# A nanobody against an Acinetobacter DUF7668 domain

The target was a DUF7668 domain-containing protein from Acinetobacter, possibly just one domain of the full protein. Its binding site combined a helical surface with neighboring loops, offering an aromatic ring, exposed backbone and a cluster of acidic side chains. The binder was a nanobody, numbered here sequentially along its chain. All structures and outcomes came from prediction, and no affinity was measured.

Target sequence: MNDNLKSLYDEGPQAIPSIWRNTIFEIVEACKNYDIGSYNQIKGIVSIDTDNFEEIISDINTYGEFLISLPDQTWESSQCIWKGDSCWHVFIDLFTISEGKSDLILFLTVEIDKNNSFSFNVNNFYVP

Starting nanobody: QVQLQESGGGLVQAGGSLRLSCVASGRTISDSKVVWFRQAPGKERKFVAAILEDLTGYAESVKGRFTISRDNAKNTVHLQMNSLKPEDTAVYYCHSRDSVTKEHYWGKGTQVTVSS

Co-folded model of the target and the binder:
Amino acid sequence: MNDNLKSLYDEGPQAIPSIWRNTIFEIVEACKNYDIGSYNQIKGIVSIDTDNFEEIISDINTYGEFLISLPDQTWESSQCIWKGDSCWHVFIDLFTISEGKSDLILFLTVEIDKNNSFSFNVNNFYVP
Amino acid sequence: QVQLQESGGGLVQAGGSLRLSCVASGRTISDSKVVWFRQAPGKERKFVAAILEDLTGYAESVKGRFTISRDNAKNTVHLQMNSLKPEDTAVYYCHSRDSVTKEHYWGKGTQVTVSS
């Protein structure tokens, strides 16, 4: 697996580093299960209030399919992009019961702090 | 073509119950995800409940009070709403997406008003 963190700062799309993958799995699991409590307990998460979580859930439900747990297949195609200012934009391919791989994308932002800790902030779910 | 039609809305006192129906015509919805949304005046449309076959999901604000169910013989999805609160006042819409054609279908909505 690609654990080389130096490539994370390269220009253009990069693979999702293995050190983020469990956190991203947990994010999708919480959203799939409509579970704000589990979401806000995820290590490194930027906490979300009820209104904003319901907006995220509404976006998923407007797509009109049920998510499944992220399969390892997502790591073959999902991408992150270094944006500078301690920040990556992260795009995760999602999977649904009816479709398998879907058109639905999770967009999240990962930031690194002065102690080299990562924080994860969900922006939205969307179709490109 | 395909139409979704909601019914069962009305005026009810807080603590009361209503049962909404979403009837589909022009396609079978037994294999489709059906979602109830609601929209209060001046607010964005928000998720309430969803069903796909036997799988269900609910917004946190309605868990334990609302139950979504399906009657495939009548091509209908129901939303049983118990312990209603003034905050539940909204127009309720049903929605479905065809996973093959990727088309979205919306009903016209049914008004629910909960008086204190």

At the start, the binder's framework residues F37 and F47 lay against the target's helical surface around S58 and N61. CDR1 and CDR2 met target F66, while CDR3 carried positive charge toward target E65, E99 and D103. In each round, a script made swaps in the running best, initially this starting design. Swaps always refer to binder positions.

## CDR3 and the acidic cluster

Round 1 introduced I51M/K102R, and the predicted complex appeared much less stable than the running best. Binder K102 had formed salt bridges with target E99 and D103, whereas I51 only grazed target F66. The variant could not be placed reliably on the target. Arginine retains positive charge, so charge alone did not explain the result, and either swap could have been responsible.

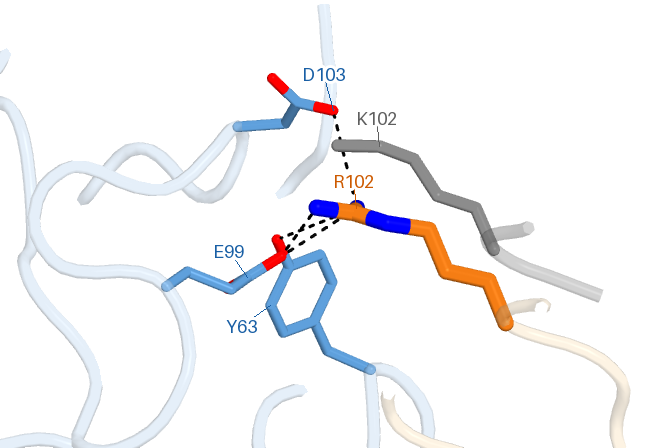
K102R beside target Y63, E99 and D103, with the old side chain gray, the new one orange and target residues blue. Only one of the repeated predictions is pictured each time, with dashes for its possible hydrogen bonds; the text follows the consensus of the predictions, so the two can differ.

In round 2, the binder with S99T/K102M was expected to bind far less avidly than the running best. Binder S99 had only brushed target E65, S98 and E99. Methionine resembles lysine in length but cannot form salt bridges, a plausible cost beside two acids. With no dependable binding geometry, however, its effect could not be separated from the threonine's.

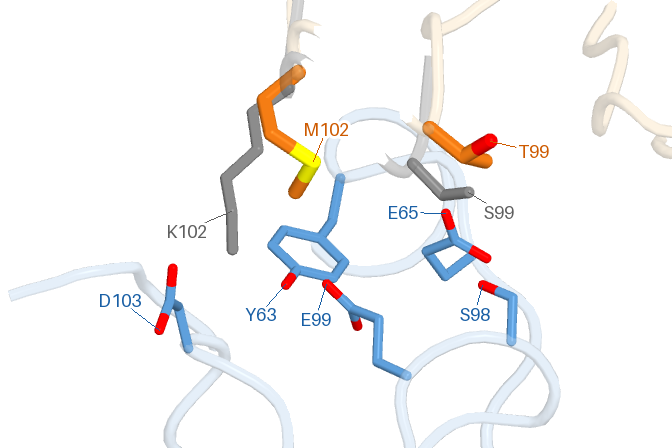
S99T/K102M near target Y63, E65, S98, E99 and D103.

Round 3 tried K33I/S99T, which in silico lowered affinity sharply. Binder K33 had hydrogen-bonded to target N61 and the E65 backbone while lying along G64, E65 and F66. Isoleucine offers no side-chain hydrogen bonds, and both new residues branch close to the backbone, which may have been awkward here. Again, no convincing arrangement emerged.

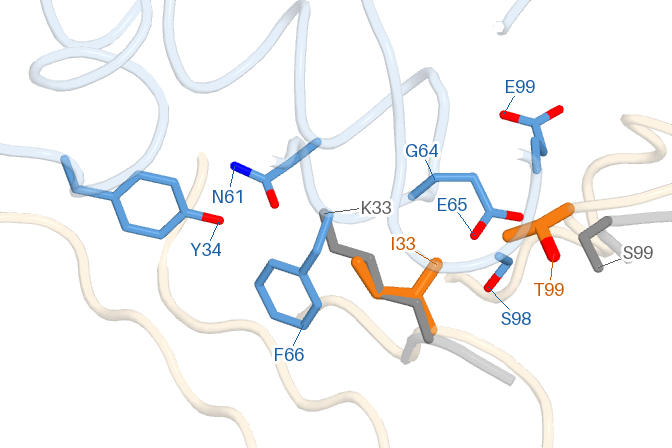
K33I/S99T overlaid on the earlier design's pose, near target N61, E65, F66 and E99.

## CDR2 around target F66

Carrying L52Q/L55R in round 4, the modelled complex appeared more stable than the running best. Both leucines had simply rested against target F66. Their replacements kept that contact and added polar ones: binder Q52 hydrogen-bonded to target S98, and R55 to the backbone of target K32 and L67, despite the nearby positive charge of K32. Long polar side chains can cover a ring with their stems while their tips reach hydrogen-bond partners, which probably helped. Both swaps were carried forward.

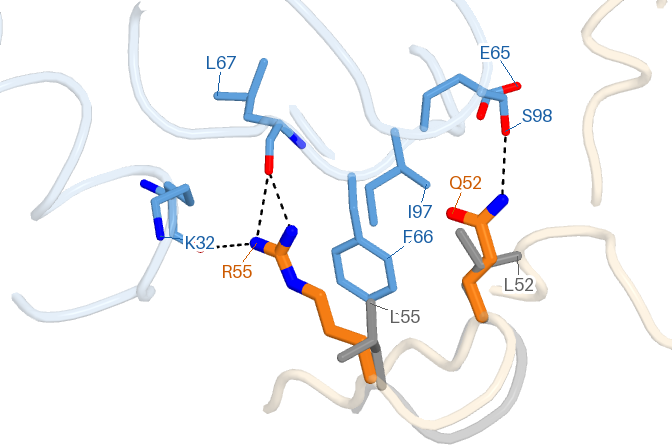
L52Q/L55R among target K32, F66, L67 and S98.

## The surface around target N61

In round 5, the binder with I51K/H95V was predicted to bind much less avidly than the running best. Binder I51 had little contact with target F66, and H95 only skimmed target N61, T62 and G64. Such light contacts did not explain why the variant lacked a reliable placement. Position 51 usually points into a nanobody's core, where a lysine might disturb the support for CDR2.

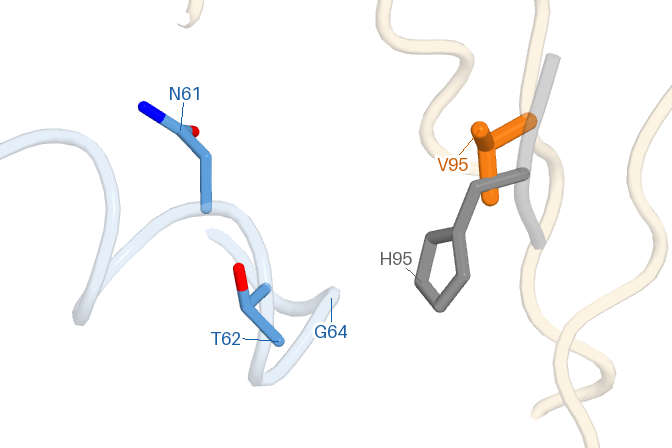
H95V near target N61, T62 and G64.

Round 6 made V35I/K102Q, for a large drop in computed affinity. Binder V35 had sat against target N61, and K102, in this running best, paired only with target D103. The swaps added bulk at one contact and removed charge from the other. Either might have mattered, but the resulting complex was too uncertain to show which.

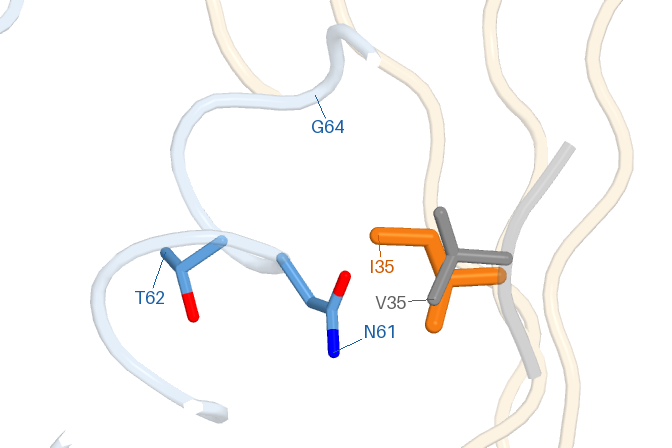
V35I near target N61, T62 and G64.

With K33V/R97Q in round 7, the predicted complex appeared far less stable than the running best. Binder R97 had formed salt bridges with target E65 and E99, hydrogen-bonded to both the side chain and backbone of Y63, and lain against Y63 and G64. Shorter, neutral glutamine could hardly reproduce that network, while valine gave up the hydrogen bonding of binder K33. No trustworthy binding mode was found.

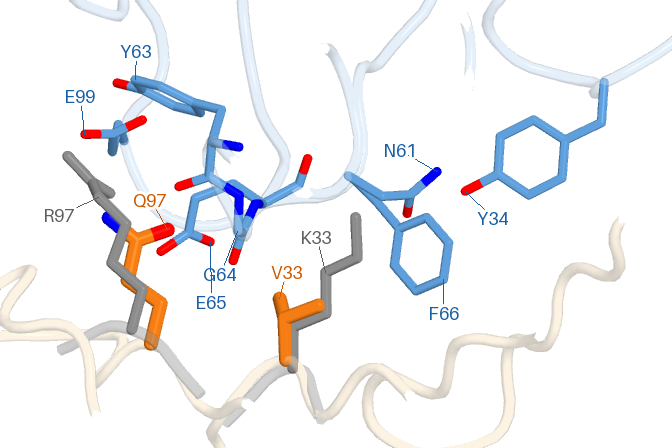
K33V/R97Q overlaid on the earlier design's pose, near target N61, Y63, E65, F66 and E99.

## Along the target loop from Y63 to L67

In round 8, the binder with R55L/K102S was expected to bind less avidly than the running best. The restored leucine touched target F66 and I97 but lacked arginine's backbone hydrogen bonds. Binder S102 made no lasting contact, so the salt bridge to target D103 disappeared too. The nanobody could evidently still dock without K102, although losing polar contacts at both sites probably cost it.

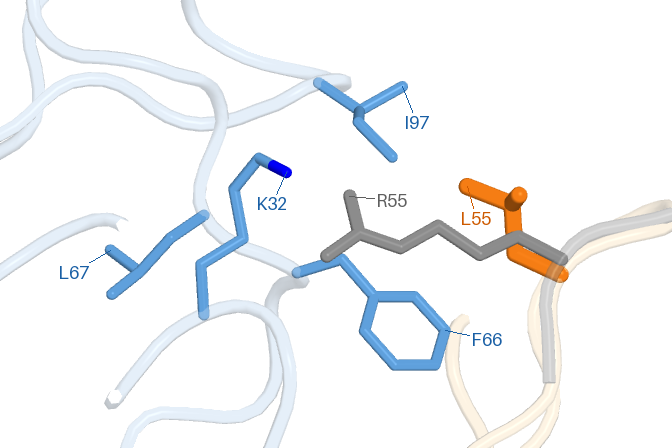
R55L beside target K32, F66, L67 and I97.

Round 9 introduced R55E/R97G, which in silico reduced affinity greatly. Glutamate at binder position 55 might have complemented target K32, but it cannot donate hydrogen bonds to backbone carbonyls as arginine can. Glycine removed the entire side chain that had engaged target Y63, E65 and E99. The variant had no well-defined position on the target.

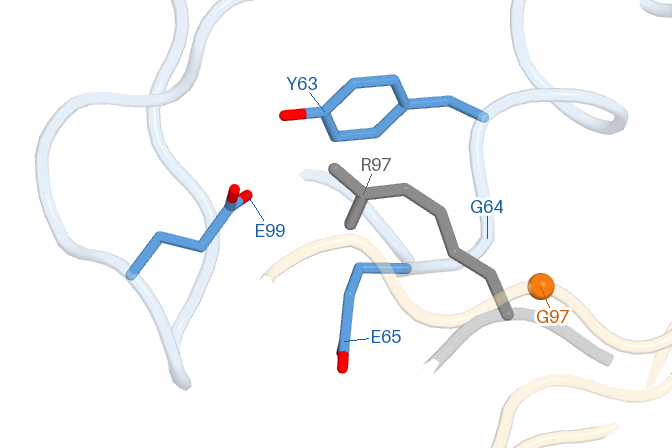
R97G beside target Y63, G64, E65 and E99.

Carrying K33I/G57A in round 10, the modelled complex appeared less stable than the running best. Binder I33 still lay along target G64, E65 and F66, without lysine's hydrogen bonds, and A57 pressed against target Y34 and F66, which glycine had only grazed. Elsewhere, binder F37 lost target T62, and F47 lost both I57 and its backbone hydrogen bond to S58. The extra packing may have come at the price of a shifted framework.

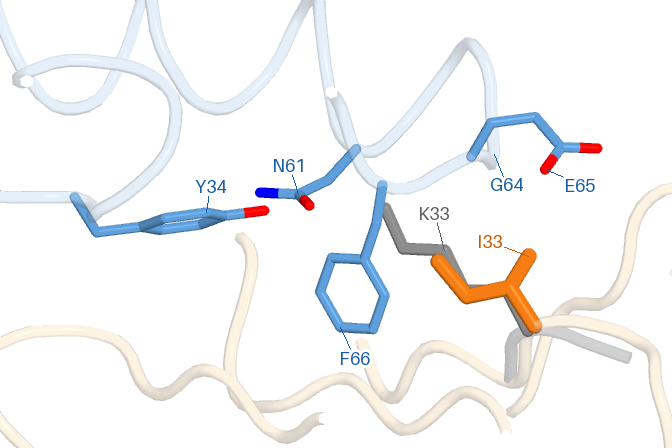
K33I among target Y34, N61, G64, E65 and F66.

In round 11, the binder with K33Y/I51S was predicted to bind less avidly than the running best. Binder Y33 hydrogen-bonded to target Y34 and N61 and covered N61, G64, E65 and F66, though lysine's bond to the E65 backbone was gone. S51, like isoleucine, scarcely reached F66. Binder F37 again lost target T62, and F47 its bond to S58. The ring may have been too bulky, or serine may have loosened the binder's core.

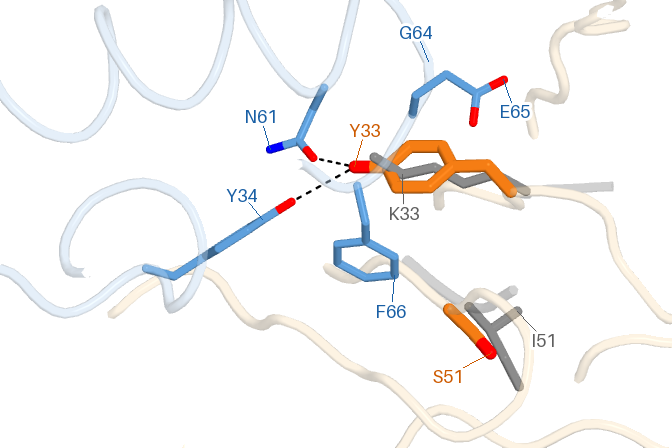
K33Y/I51S near target Y34, N61, G64, E65 and F66.

Round 12 tried R55Q/H104Y, which left computed affinity about unchanged. Binder Q55 stayed on target F66, giving up arginine's backbone hydrogen bonds but also its proximity to the like charge of target K32. Y104 rested on target Y63, as histidine had. Binder Q52 traded target S98 for E65 as its hydrogen-bond partner, F37 gained contact with S58, and H95 bonded to the T62 backbone. Gains and losses may have balanced, and neither swap was kept.

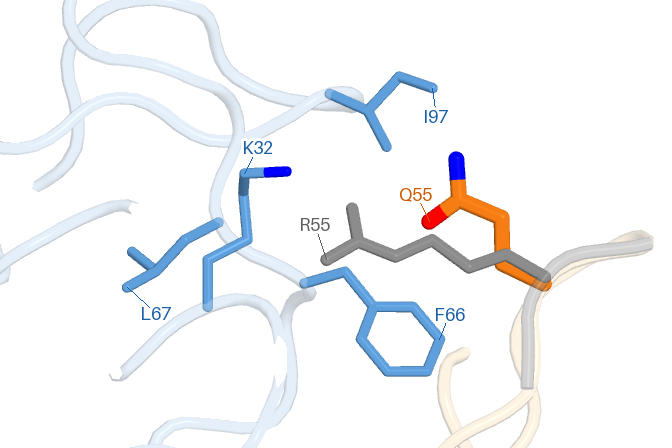
R55Q beside target K32, F66, L67 and I97.

With G57E/S99R in round 13, the predicted complex appeared less stable than the running best. Binder E57 made firmer contact with target F66 than glycine had, but R99 only brushed target E65 and S98 and formed no salt bridge. Binder Q52 lost its hydrogen bond to S98, and R55 no longer lay close to target K32. Two new charges without partners, and perhaps a displaced CDR2, could account for the result.

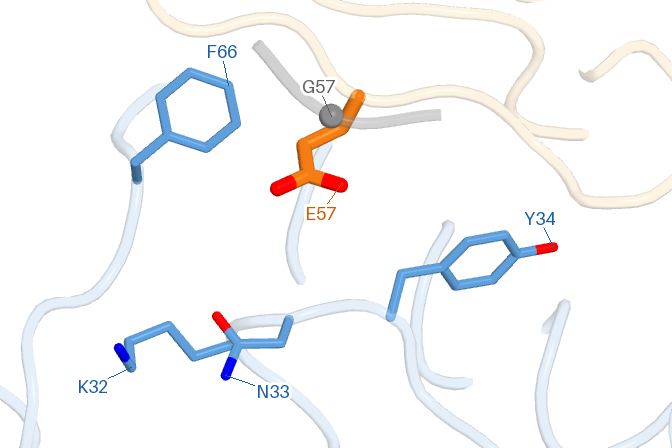
G57E near target K32, N33, Y34 and F66.

## Where the three CDRs meet the target

In round 14, the binder with K33A/V100A was expected to bind far more avidly than the running best. Binder A33 touched only target F66, surrendering lysine's hydrogen bonds, and position 100 had no consistent contact before or after. Binder Q52 gained hydrogen bonds to target E65 and the F66 backbone, plus contact with I97. F37 lost target T62 and F47 its bond to S58, so those losses alone probably did not explain rounds 10 and 11. A small residue at 33 may have let CDR2 settle closer, as isoleucine, valine and tyrosine perhaps could not, although V100A may have contributed. Both swaps were carried forward.

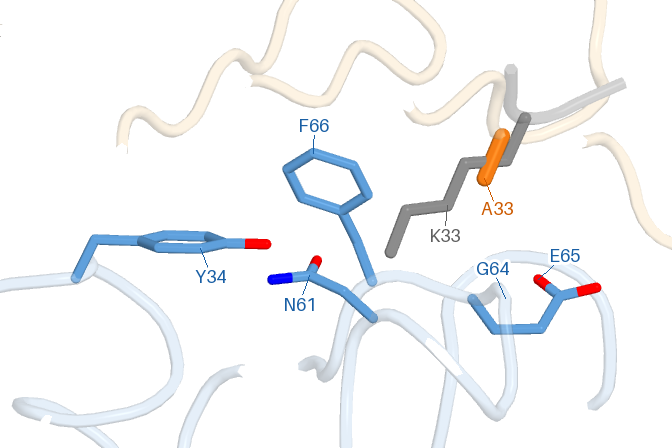
K33A among target Y34, N61, G64, E65 and F66.

Round 15 made S32V/E53L, which in silico raised affinity. Binder position 32 remained without a regular target contact, and L53, like glutamate, only skimmed target I97. Binder R97 gained packing against target E65, while Q52 lost its bonds to E65 and the F66 backbone. These contacts did not readily explain the gain, though removing a negative charge near an acidic surface might have helped. Both swaps joined the running best.

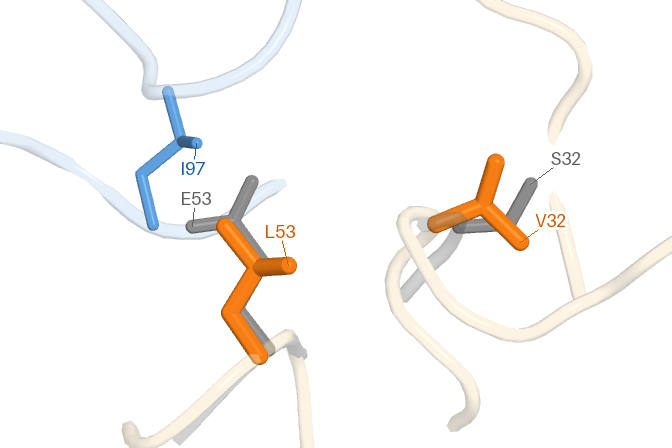
S32V/E53L with target I97.

Carrying I51V/R97L in round 16, the modelled complex appeared much less stable than the running best, and its arrangement was unresolved. Valine trimmed binder I51, which hardly met target F66. Leucine could supply neither R97's salt bridges to target E65 and E99 nor its hydrogen bonds to Y63. That seemed the likelier cause, although position 51 had changed too.

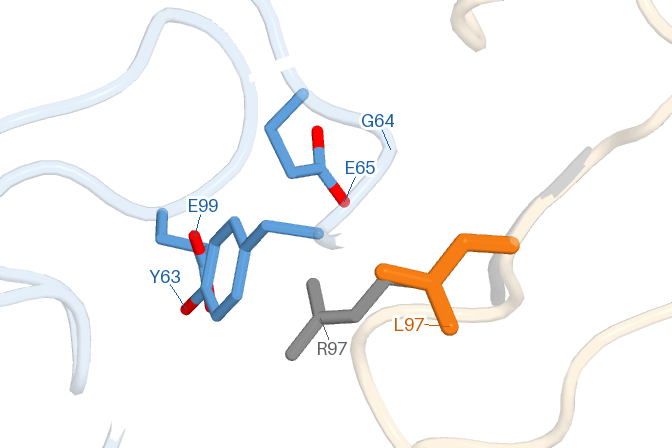
R97L overlaid on the earlier design's pose, beside target Y63, G64, E65 and E99.

## The interface as a whole

The best design overall came from round 15 and carried S32V/K33A/L52Q/E53L/L55R/V100A. Its interface was modelled with confidence, and it was predicted to bind far more strongly than the starting nanobody.

Final nanobody: QVQLQESGGGLVQAGGSLRLSCVASGRTISDVAVVWFRQAPGKERKFVAAIQLDRTGYAESVKGRFTISRDNAKNTVHLQMNSLKPEDTAVYYCHSRDSATKEHYWGKGTQVTVSS

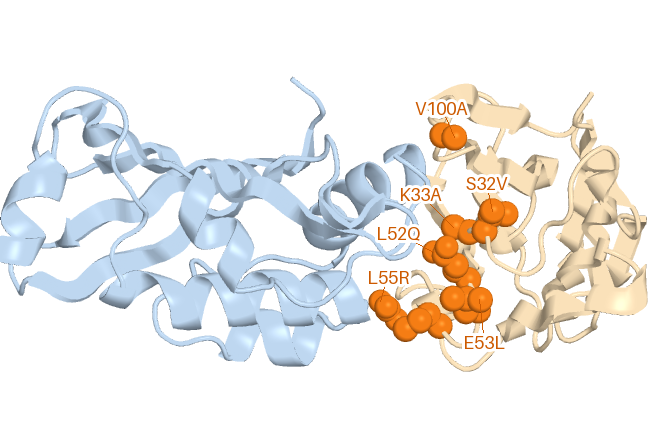
The whole final complex, with the target pale blue, the binder pale orange and side chains that differ from the start as orange spheres.

The predictions favored surrounding target F66 with small binder side chains, A33 and A50, and long polar ones, Q52 and R55, that could also hydrogen-bond to target S98 and the nearby backbone. Glutamine at 55 was tolerated alongside H104Y. In CDR3, they favored arginine at 97 for target Y63, E65 and E99, lysine at 102 for D103, and a ring at 104 against Y63. The framework supplied aromatic contacts, F37 on target N61 and F47 on Y34, I57, S58 and N61. Binder E60 and S61 also made backbone hydrogen bonds with target E54, and K63 bonded to the Y34 backbone.

The predictions argued most strongly against replacing binder R97, since every such variant lost a reliable placement. They also disfavored replacing I51 or K102, putting branched or aromatic residues at 33, and enlarging G57 or S99. Because every swap was tested with a partner, these remain predicted trends rather than isolated effects.